The target was an SRPBCC domain-containing protein from Bacteroidota.

Target sequence: MQLTEFTKIEHFHVPAKKVYSSWLNSNKHSEMTGGEAEIEPKINSEFTAWDGYISGKIIELEEDHLIVMQWRTDEFDEEDEDSLVTIQLTPTEDGCELTLIHQNIPANQPDYNIGWTEHYFKPMKEYFQS

Starting nanobody, numbered sequentially along the chain: QVQLVESGGGLVQAGGSLRLSCAASGFTVSSYSMAWYRQAPGKEREWVAAIRRRRGTIKYADSVKGRFTISRDNAKNTVYLQMNSLKPEDTAVYYCYVMKYDKYWGQGTQVTVSA

Co-folded model of the target and the binder:
Amino acid sequence: MQLTEFTKIEHFHVPAKKVYSSWLNSNKHSEMTGGEAEIEPKINSEFTAWDGYISGKIIELEEDHLIVMQWRTDEFDEEDEDSLVTIQLTPTEDGCELTLIHQNIPANQPDYNIGWTEHYFKPMKEYFQS
Amino acid sequence: QVQLVESGGGLVQAGGSLRLSCAASGFTVSSYSMAWYRQAPGKEREWVAAIRRRRGTIKYADSVKGRFTISRDNAKNTVYLQMNSLKPEDTAVYYCYVMKYDKYWGQGTQVTVSA
């Protein structure tokens, strides 16, 4: 079993608090991506995003700067263990820096590196700029 | 390669029923979460119902809960939306939808509910 991982860094022109709270709010998460999400800021709670394509479980939270999630998509096989997604938010002079670390990705998955850009970071930048 | 084709729309009196079908090709409907959306004139597209891959979990928008039923027939590779007790405010184009790494939409089917 071969697992992969990657790291992405992205900058937003809003405070870390706004990115954190929007990620963990069902309505705001849905608005910023365009896909329906169900998520709440509670450790051990299960979440869905992108109309159920993404599902997982929140395993660690630090207000305004850390979200750690077990994470999978409909592309995972039933016997695949969840991957791990870590979102770190660091304040900057004109907003915040988001570091995404995606670990334990099963073999034969689509390119989630590009997927994070196209389905999360691009629409998030549009959402926070308006 | 992924295609979604909706059918079953039409004109119906308030209180009536319609059953929408979404025939899928290029993937197996049981392997992905699928949804129905609708768009009324001059409004944004809104989510109506979803049937999720895992355990077939089903969810509905509050405005349709108790009146609409989403289901799927794996042998026919088809998802359905049974719409009962229809109201004029249900008038919209209804779209079948799947997220399979990218977003895929059907062409839509018109539902018109007259008073």

All structures and outcomes here were computed, and none was tested by experiment.

## Step 1: Positions 33 and 101

Changing S to K at position 33 and Y to W at position 101 looked, in silico, like a large downgrade. Binder S33 had hydrogen-bonded to target D74 and the backbone of G52, while binder Y101 lay against target P110, D111 and G115. The variant could not be placed reliably. Either larger side chain might have crowded the interface, and the starting design remained the incumbent, the best so far.

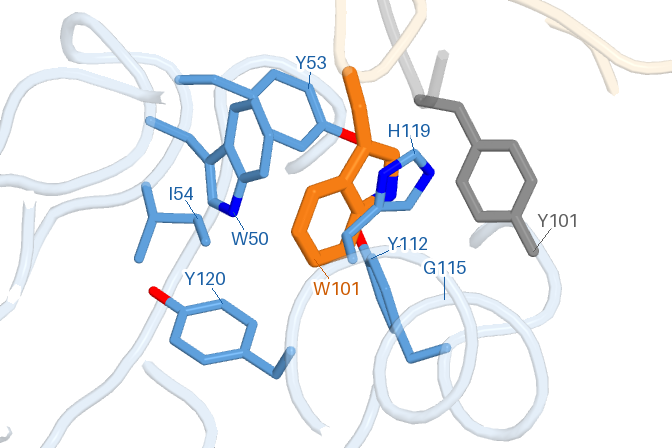
Y to W at position 101, with the old side chain gray, the new one orange, and target residues including Y53, G115 and H119 blue. The close-ups each come from a single predicted structure, whose polar contacts are dashed; the description keeps to bonds found in a majority of the models.

## Step 2: Positions 97 and 102

Substituting Y to P at position 97 and D to Q at position 102 was predicted to benefit binding greatly. In the binder's CDR3, Y97 had rested on target D51, and D102 had hydrogen-bonded to target H119. Proline made no lasting contact, and glutamine only grazed target W50 and H119.

Elsewhere, binder R52 gained salt bridges to target E36 and E38, and binder Y32 met target Y53, although binder M99 left H119. The benefit may therefore have come indirectly, from a resettled interface. Both substitutions were carried forward.

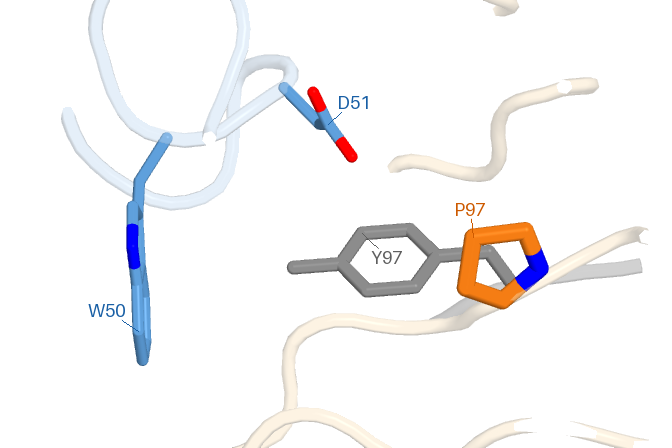
Y to P at position 97, with target W50 and D51.

## Step 3: Positions 32 and 54

For Y to N at position 32 with R to N at position 54, the computed verdict was a greatly impaired binder. Binder Y32 had covered target Y53, D74 and E75 and hydrogen-bonded to E75, whereas the shorter asparagine scarcely reached D74. Binder N54 removed a positive charge near target R72, but binder R52 lost its salt bridges and its hydrogen bond to target T48. These losses plausibly outweighed any relief of repulsion.

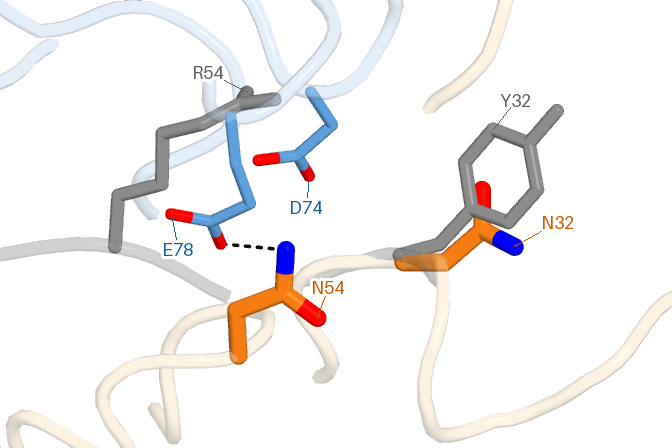
Y to N at position 32 and R to N at position 54, with target D74 and E78 and the old binder laid onto the new pose.

## Step 4: Positions 33, 59 and 101

The variant with S to R at position 33, K to R at position 59 and Y to F at position 101 was expected to bind much less strongly than the incumbent. No dependable pose emerged. Binder K59 had paired with target E36 and E38, and arginine preserved its charge, just as phenylalanine preserved the ring at 101. Suspicion thus fell on the least conservative substitution, at 33, though it was not isolated.

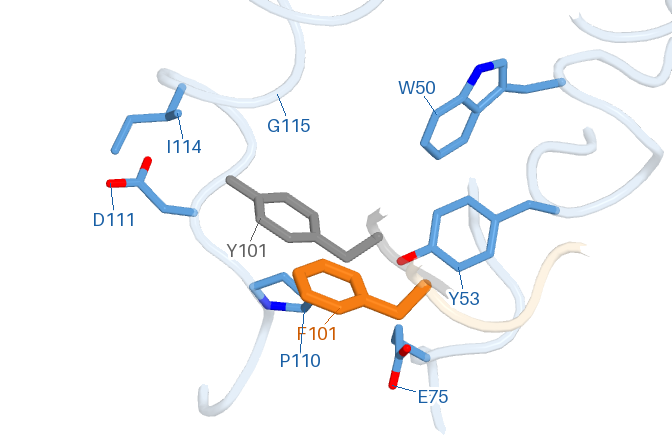
Y to F at position 101, with target Y53, P110, D111 and G115.

## Step 5: Positions 33 and 53

Checked computationally, S to L at position 33 with R to K at position 53 appeared a severe downgrade. Binder S33 and R53 had both hydrogen-bonded to target D74, but the variant's placement was uncertain. Lysine retained a positive charge suited to this acidic region. Leucine added bulk and removed a hydroxyl, making it the likelier cause.

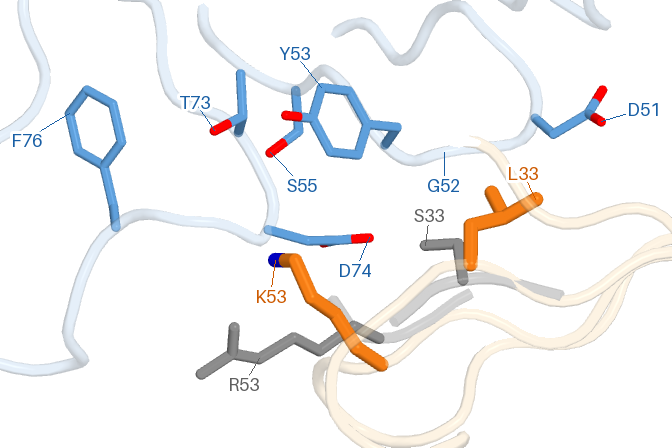
S to L at position 33 and R to K at position 53, laid onto the earlier pose beside target G52 and D74.

## Step 6: Positions 53 and 54

Relative to the incumbent, R to Q at position 53 with R to Y at position 54 was predicted to be highly detrimental. Binder Q53 still leaned on target D74 but lacked arginine's hydrogen bond to its backbone. Binder Y54 found no stable partner in place of target R72, and binder K59 lost its packing against target E38. Removing positive charge from CDR2 may also have reduced attraction to this largely acidic site.

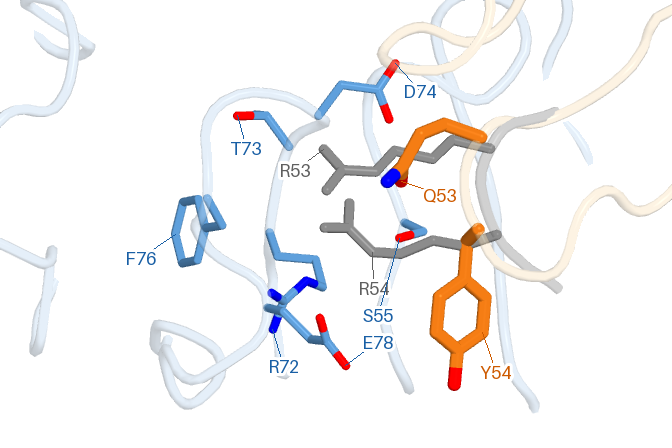
R to Q at position 53 and R to Y at position 54, with target S55, R72 and D74.

## Step 7: Positions 31 and 33

The variant with S to K at both positions 31 and 33 received a modelled verdict of severely impaired. Binder S31 had only brushed target D74, whereas S33 was hydrogen-bonded to it and fitted against target G52. With the lysines, no credible arrangement was found. Positive charge near an acid was evidently insufficient, perhaps because position 33 had no room for a long side chain.

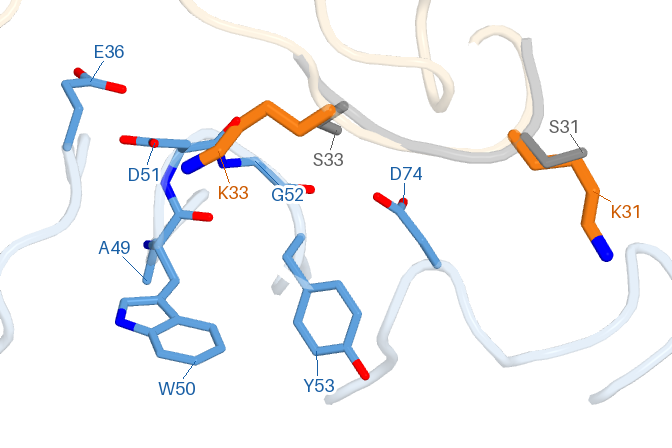
S to K at positions 31 and 33, laid onto the earlier pose beside target D51, G52 and D74.

## Step 8: Positions 33, 52 and 101

With S to G at position 33, R to E at position 52 and Y to F at position 101, predicted binding was much weaker. Binder G33 kept only its backbone hydrogen bond to target D74. Binder E52 lost the salt bridges to target E36 and E38, which it would be expected to repel. Binder F101 kept the ring's packing but, lacking a hydroxyl, lost the bonds to the backbones of target D111 and G115. Any of these losses could have contributed.

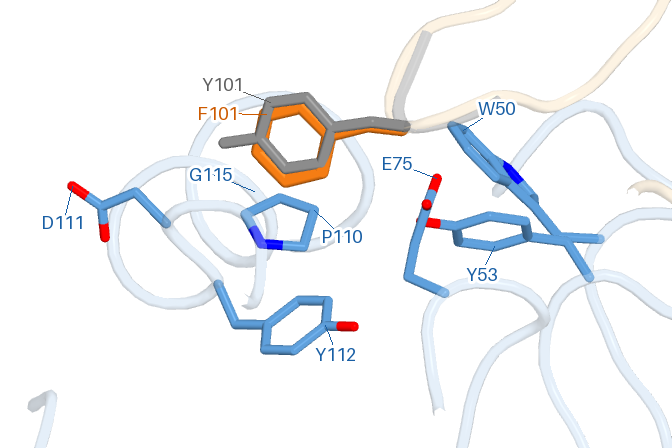
Y to F at position 101, with target P110, D111, Y112 and G115.

## Step 9: Positions 53, 99 and 101

In silico, R to K at position 53, M to F at position 99 and Y to V at position 101 together looked like an upgrade. Binder K53 preserved the contacts with target D74. Binder F99 stayed on target W50 and Y53 and exchanged D51 for H119, while binder K103 gained a salt bridge to target D51.

Binder V101 gave up target D111 and G115 but still touched P110, and its backbone still bonded to target Y53 and H119. The tyrosine ring thus seemed dispensable. No substitution could be credited alone, and all three entered the incumbent.

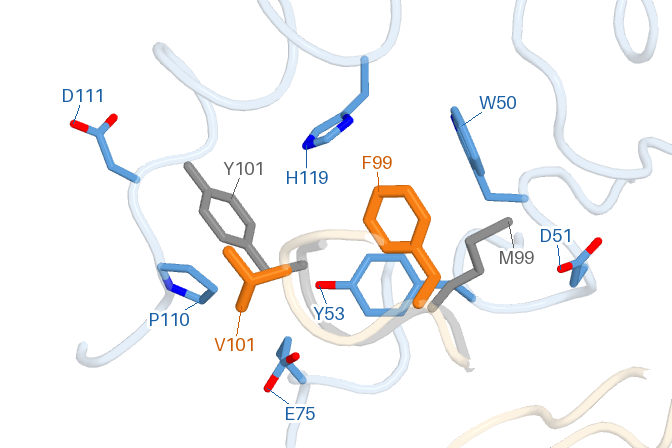
M to F at position 99 and Y to V at position 101, with target W50, Y53, P110 and H119.

## Step 10: Positions 52 and 99

Substituting R to Q at position 52 and F to M at position 99 was computed to be beneficial for binding. Binder Q52 stayed against target G52 but surrendered arginine's salt bridge to E38 and hydrogen bond to T48. The restored binder M99 touched target W50, Y53 and H119 as phenylalanine had, its flexible, sulfur-containing chain being a natural partner for aromatic rings. The contacts did not explain the gain. This variant became the incumbent.

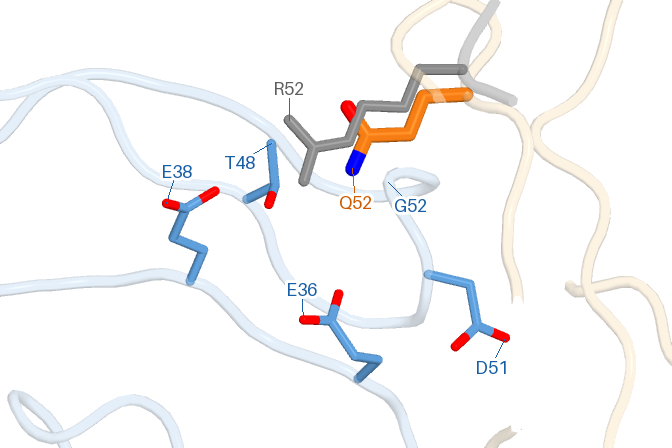
R to Q at position 52, with target E36, E38, T48 and G52.

## Step 11: Positions 32 and 54

For Y to N at position 32 with R to Q at position 54, the predicted verdict was a much poorer binder. Binder N32 lost the tyrosine's contacts with target Y53 and E75, and binder Q54 lost a hydrogen bond to target S55. The backbone of binder V101 also released target Y53 and E75, although binder K100 gained a salt bridge to E75. As in step 3, losing Y32 was confounded with losing R54.

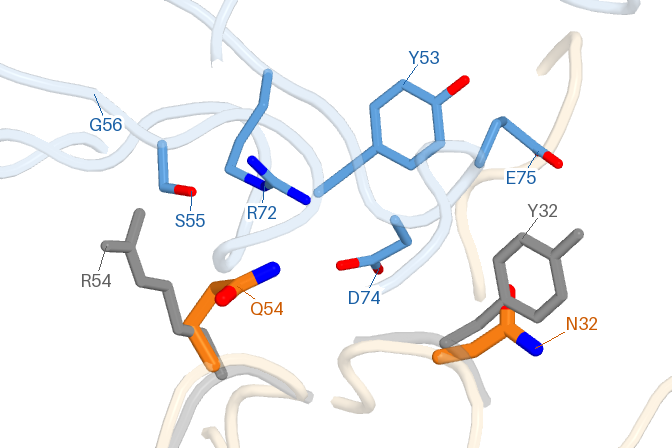
Y to N at position 32 and R to Q at position 54, with target Y53, S55, R72 and E75.

## Step 12: Positions 33, 53 and 100

The variant with S to N at position 33, K to R at position 53 and K to F at position 100 was expected to bind far less strongly. Its position on the target was unresolved. Binder K100 had only skimmed target Y53 and E75, and arginine at 53 had served in earlier incumbents. Disturbing the fit of binder S33 was a plausible cause, though the new ring at 100 could not be excluded.

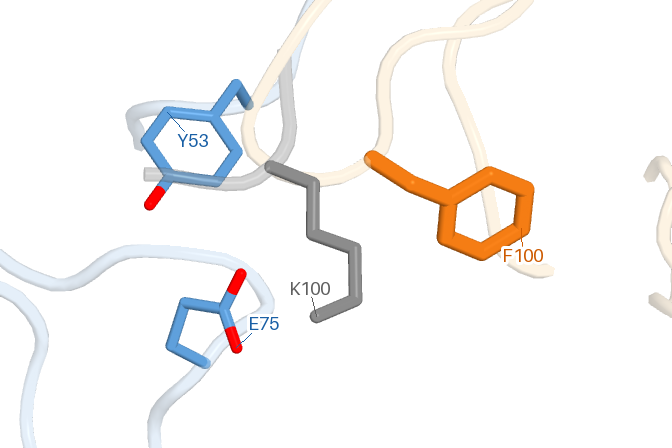
K to F at position 100, with target Y53 and E75.

## Step 13: Positions 54 and 101

When modelled, R to L at position 54 with V to I at position 101 looked like a downgrade. The nonpolar binder L54 could not reproduce arginine's hydrogen bond to target S55. Binder I101 retained target Y53 and P110 but left E75, its backbone bonding to target H119 instead. The loss at either site might have accounted for the decline.

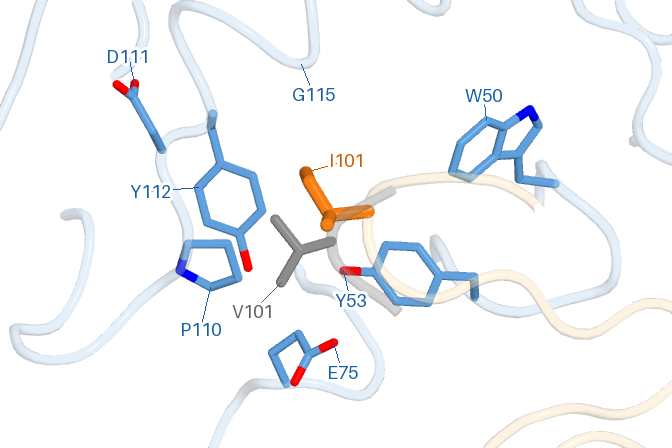
V to I at position 101, with target Y53, E75 and P110.

## Step 14: Positions 33 and 53

Against the incumbent, S to T at position 33 with K to R at position 53 was predicted to be strongly detrimental. The local contacts did not show why: binder T33 kept all of serine's interactions, and binder R53 added a bond to the backbone of target F76. Farther away, however, binder R54, R55 and M99 lost interactions with target S55, E46 and H119, respectively. The added bulk may have shifted the binder.

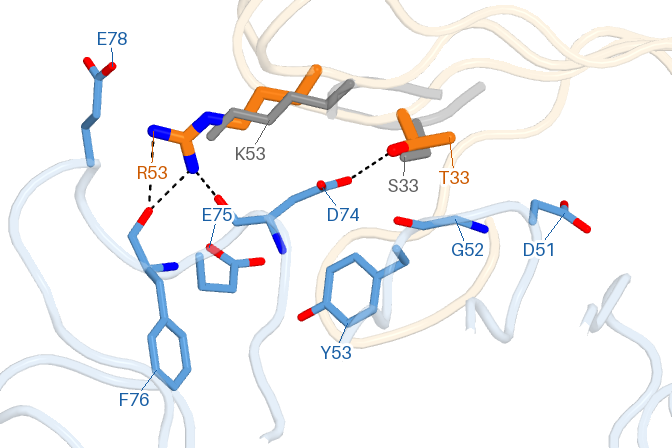
S to T at position 33 and K to R at position 53, with target G52, D74 and F76.

## Step 15: Positions 53 and 55

For K to Y at position 53 with R to D at position 55, the computed verdict was severe impairment. Binder Y53 touched target D74 without lysine's hydrogen bond to its backbone. Binder R55 had formed a salt bridge with target E46, whereas aspartate found no steady partner. As in step 6, a less positive CDR2 seemed poorly matched to these target acids.

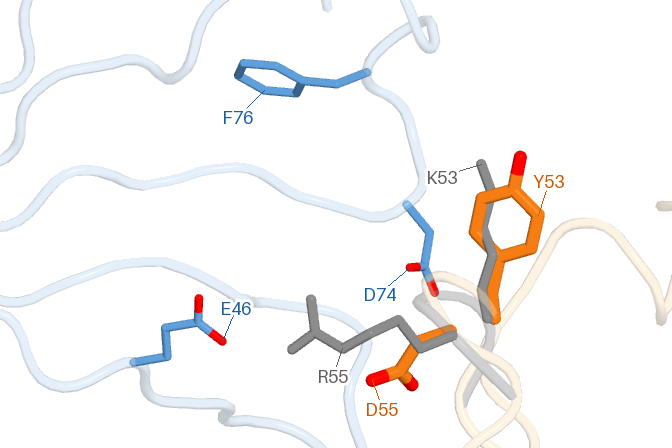
K to Y at position 53 and R to D at position 55, with target E46, D74 and F76.

## Step 16: Positions 32 and 101

With Y to N at position 32 and V to F at position 101, the nanobody was predicted to bind much more weakly. Binder N32 again made only glancing contact with target D74. Binder F101 reached target D111, G115 and H119 but lost valine's backbone bonds to target Y53 and E75. Because binder R54 was unchanged this time, the result strengthened the inference that Y32 mattered.

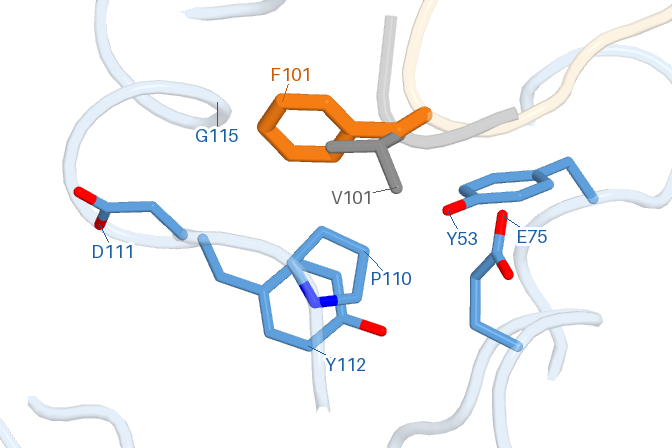
V to F at position 101, with target Y53, E75, P110 and D111.

## Step 17: Positions 33, 55 and 59

A computational check of S to Q at position 33, R to L at position 55 and K to L at position 59 indicated a large downgrade. No trustworthy complex was obtained. The leucines could not supply the salt bridges that binder R55 and K59 had made to target E46 and E38, and glutamine may have been too long for serine's place beside target G52.

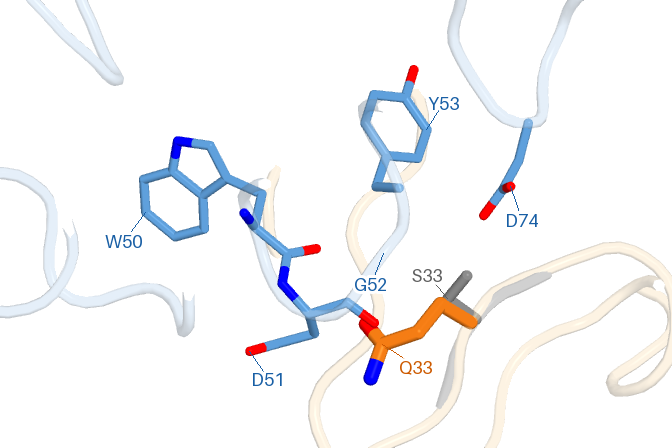
S to Q at position 33, laid onto the earlier pose beside target G52, Y53 and D74.

## Step 18: Positions 35 and 99

Substituting A to H at position 35 and M to L at position 99 was expected to harm binding greatly. Binder A35 had sat against target D51, and binder M99 against target W50, Y53 and H119. The variant had no well-defined placement. Histidine may have overfilled alanine's space, or branched leucine may have fitted the rings less well than methionine or phenylalanine.

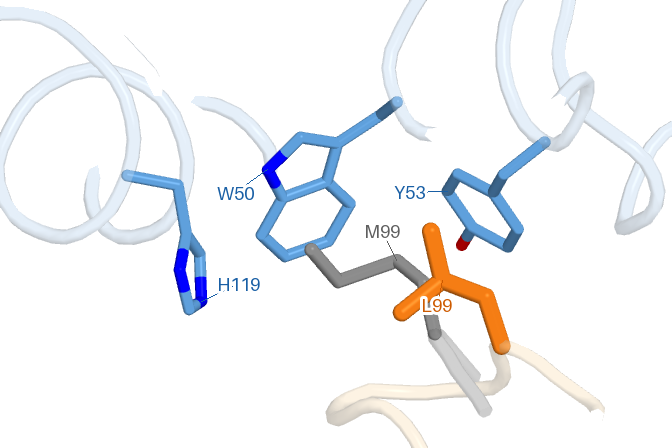
M to L at position 99, with target W50, Y53 and H119.

## What the predictions favored

The best design was the incumbent from step 10, predicted to be far better than the start and modelled with a well-defined interface. It carried R to Q at position 52, R to K at 53, Y to P at 97, Y to V at 101 and D to Q at 102.

Final sequence: QVQLVESGGGLVQAGGSLRLSCAASGFTVSSYSMAWYRQAPGKEREWVAAIQKRRGTIKYADSVKGRFTISRDNAKNTVYLQMNSLKPEDTAVYYCPVMKVQKYWGQGTQVTVSA

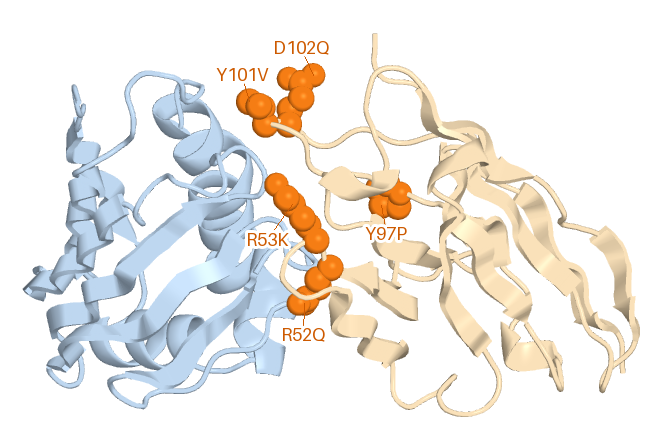
The final complex, with the target pale blue, the binder pale orange and side chains that differ from the start as orange spheres.

The predictions favored a binder that met this acidic, partly aromatic site with closely fitted polar groups. In CDR1, that meant tyrosine at 32, spanning target Y53, D74 and E75, and a small serine at 33, bonded to target G52 and D74. Binder A35 and Y37 met target D51, and binder W47 rested on target E36. In CDR2, positive side chains at 53, 55 and 59 faced target D74, E46 and E38, and arginine at 54 bonded to target S55, while neutral glutamine sufficed at 52. In CDR3, methionine or phenylalanine at 99 suited the target's rings, and a compact valine at 101 allowed backbone hydrogen bonding. Binder P97 and Q102 were favored as a pair despite little direct contact.

The predictions disfavored every variant that replaced binder Y32, S33 or R54, as well as those with an uncharged residue at 53, an acid at 52 or 55, or histidine at 35 alongside leucine at 99. Since substitutions always came in groups, these preferences were inferences, and the best supported was to keep serine at 33.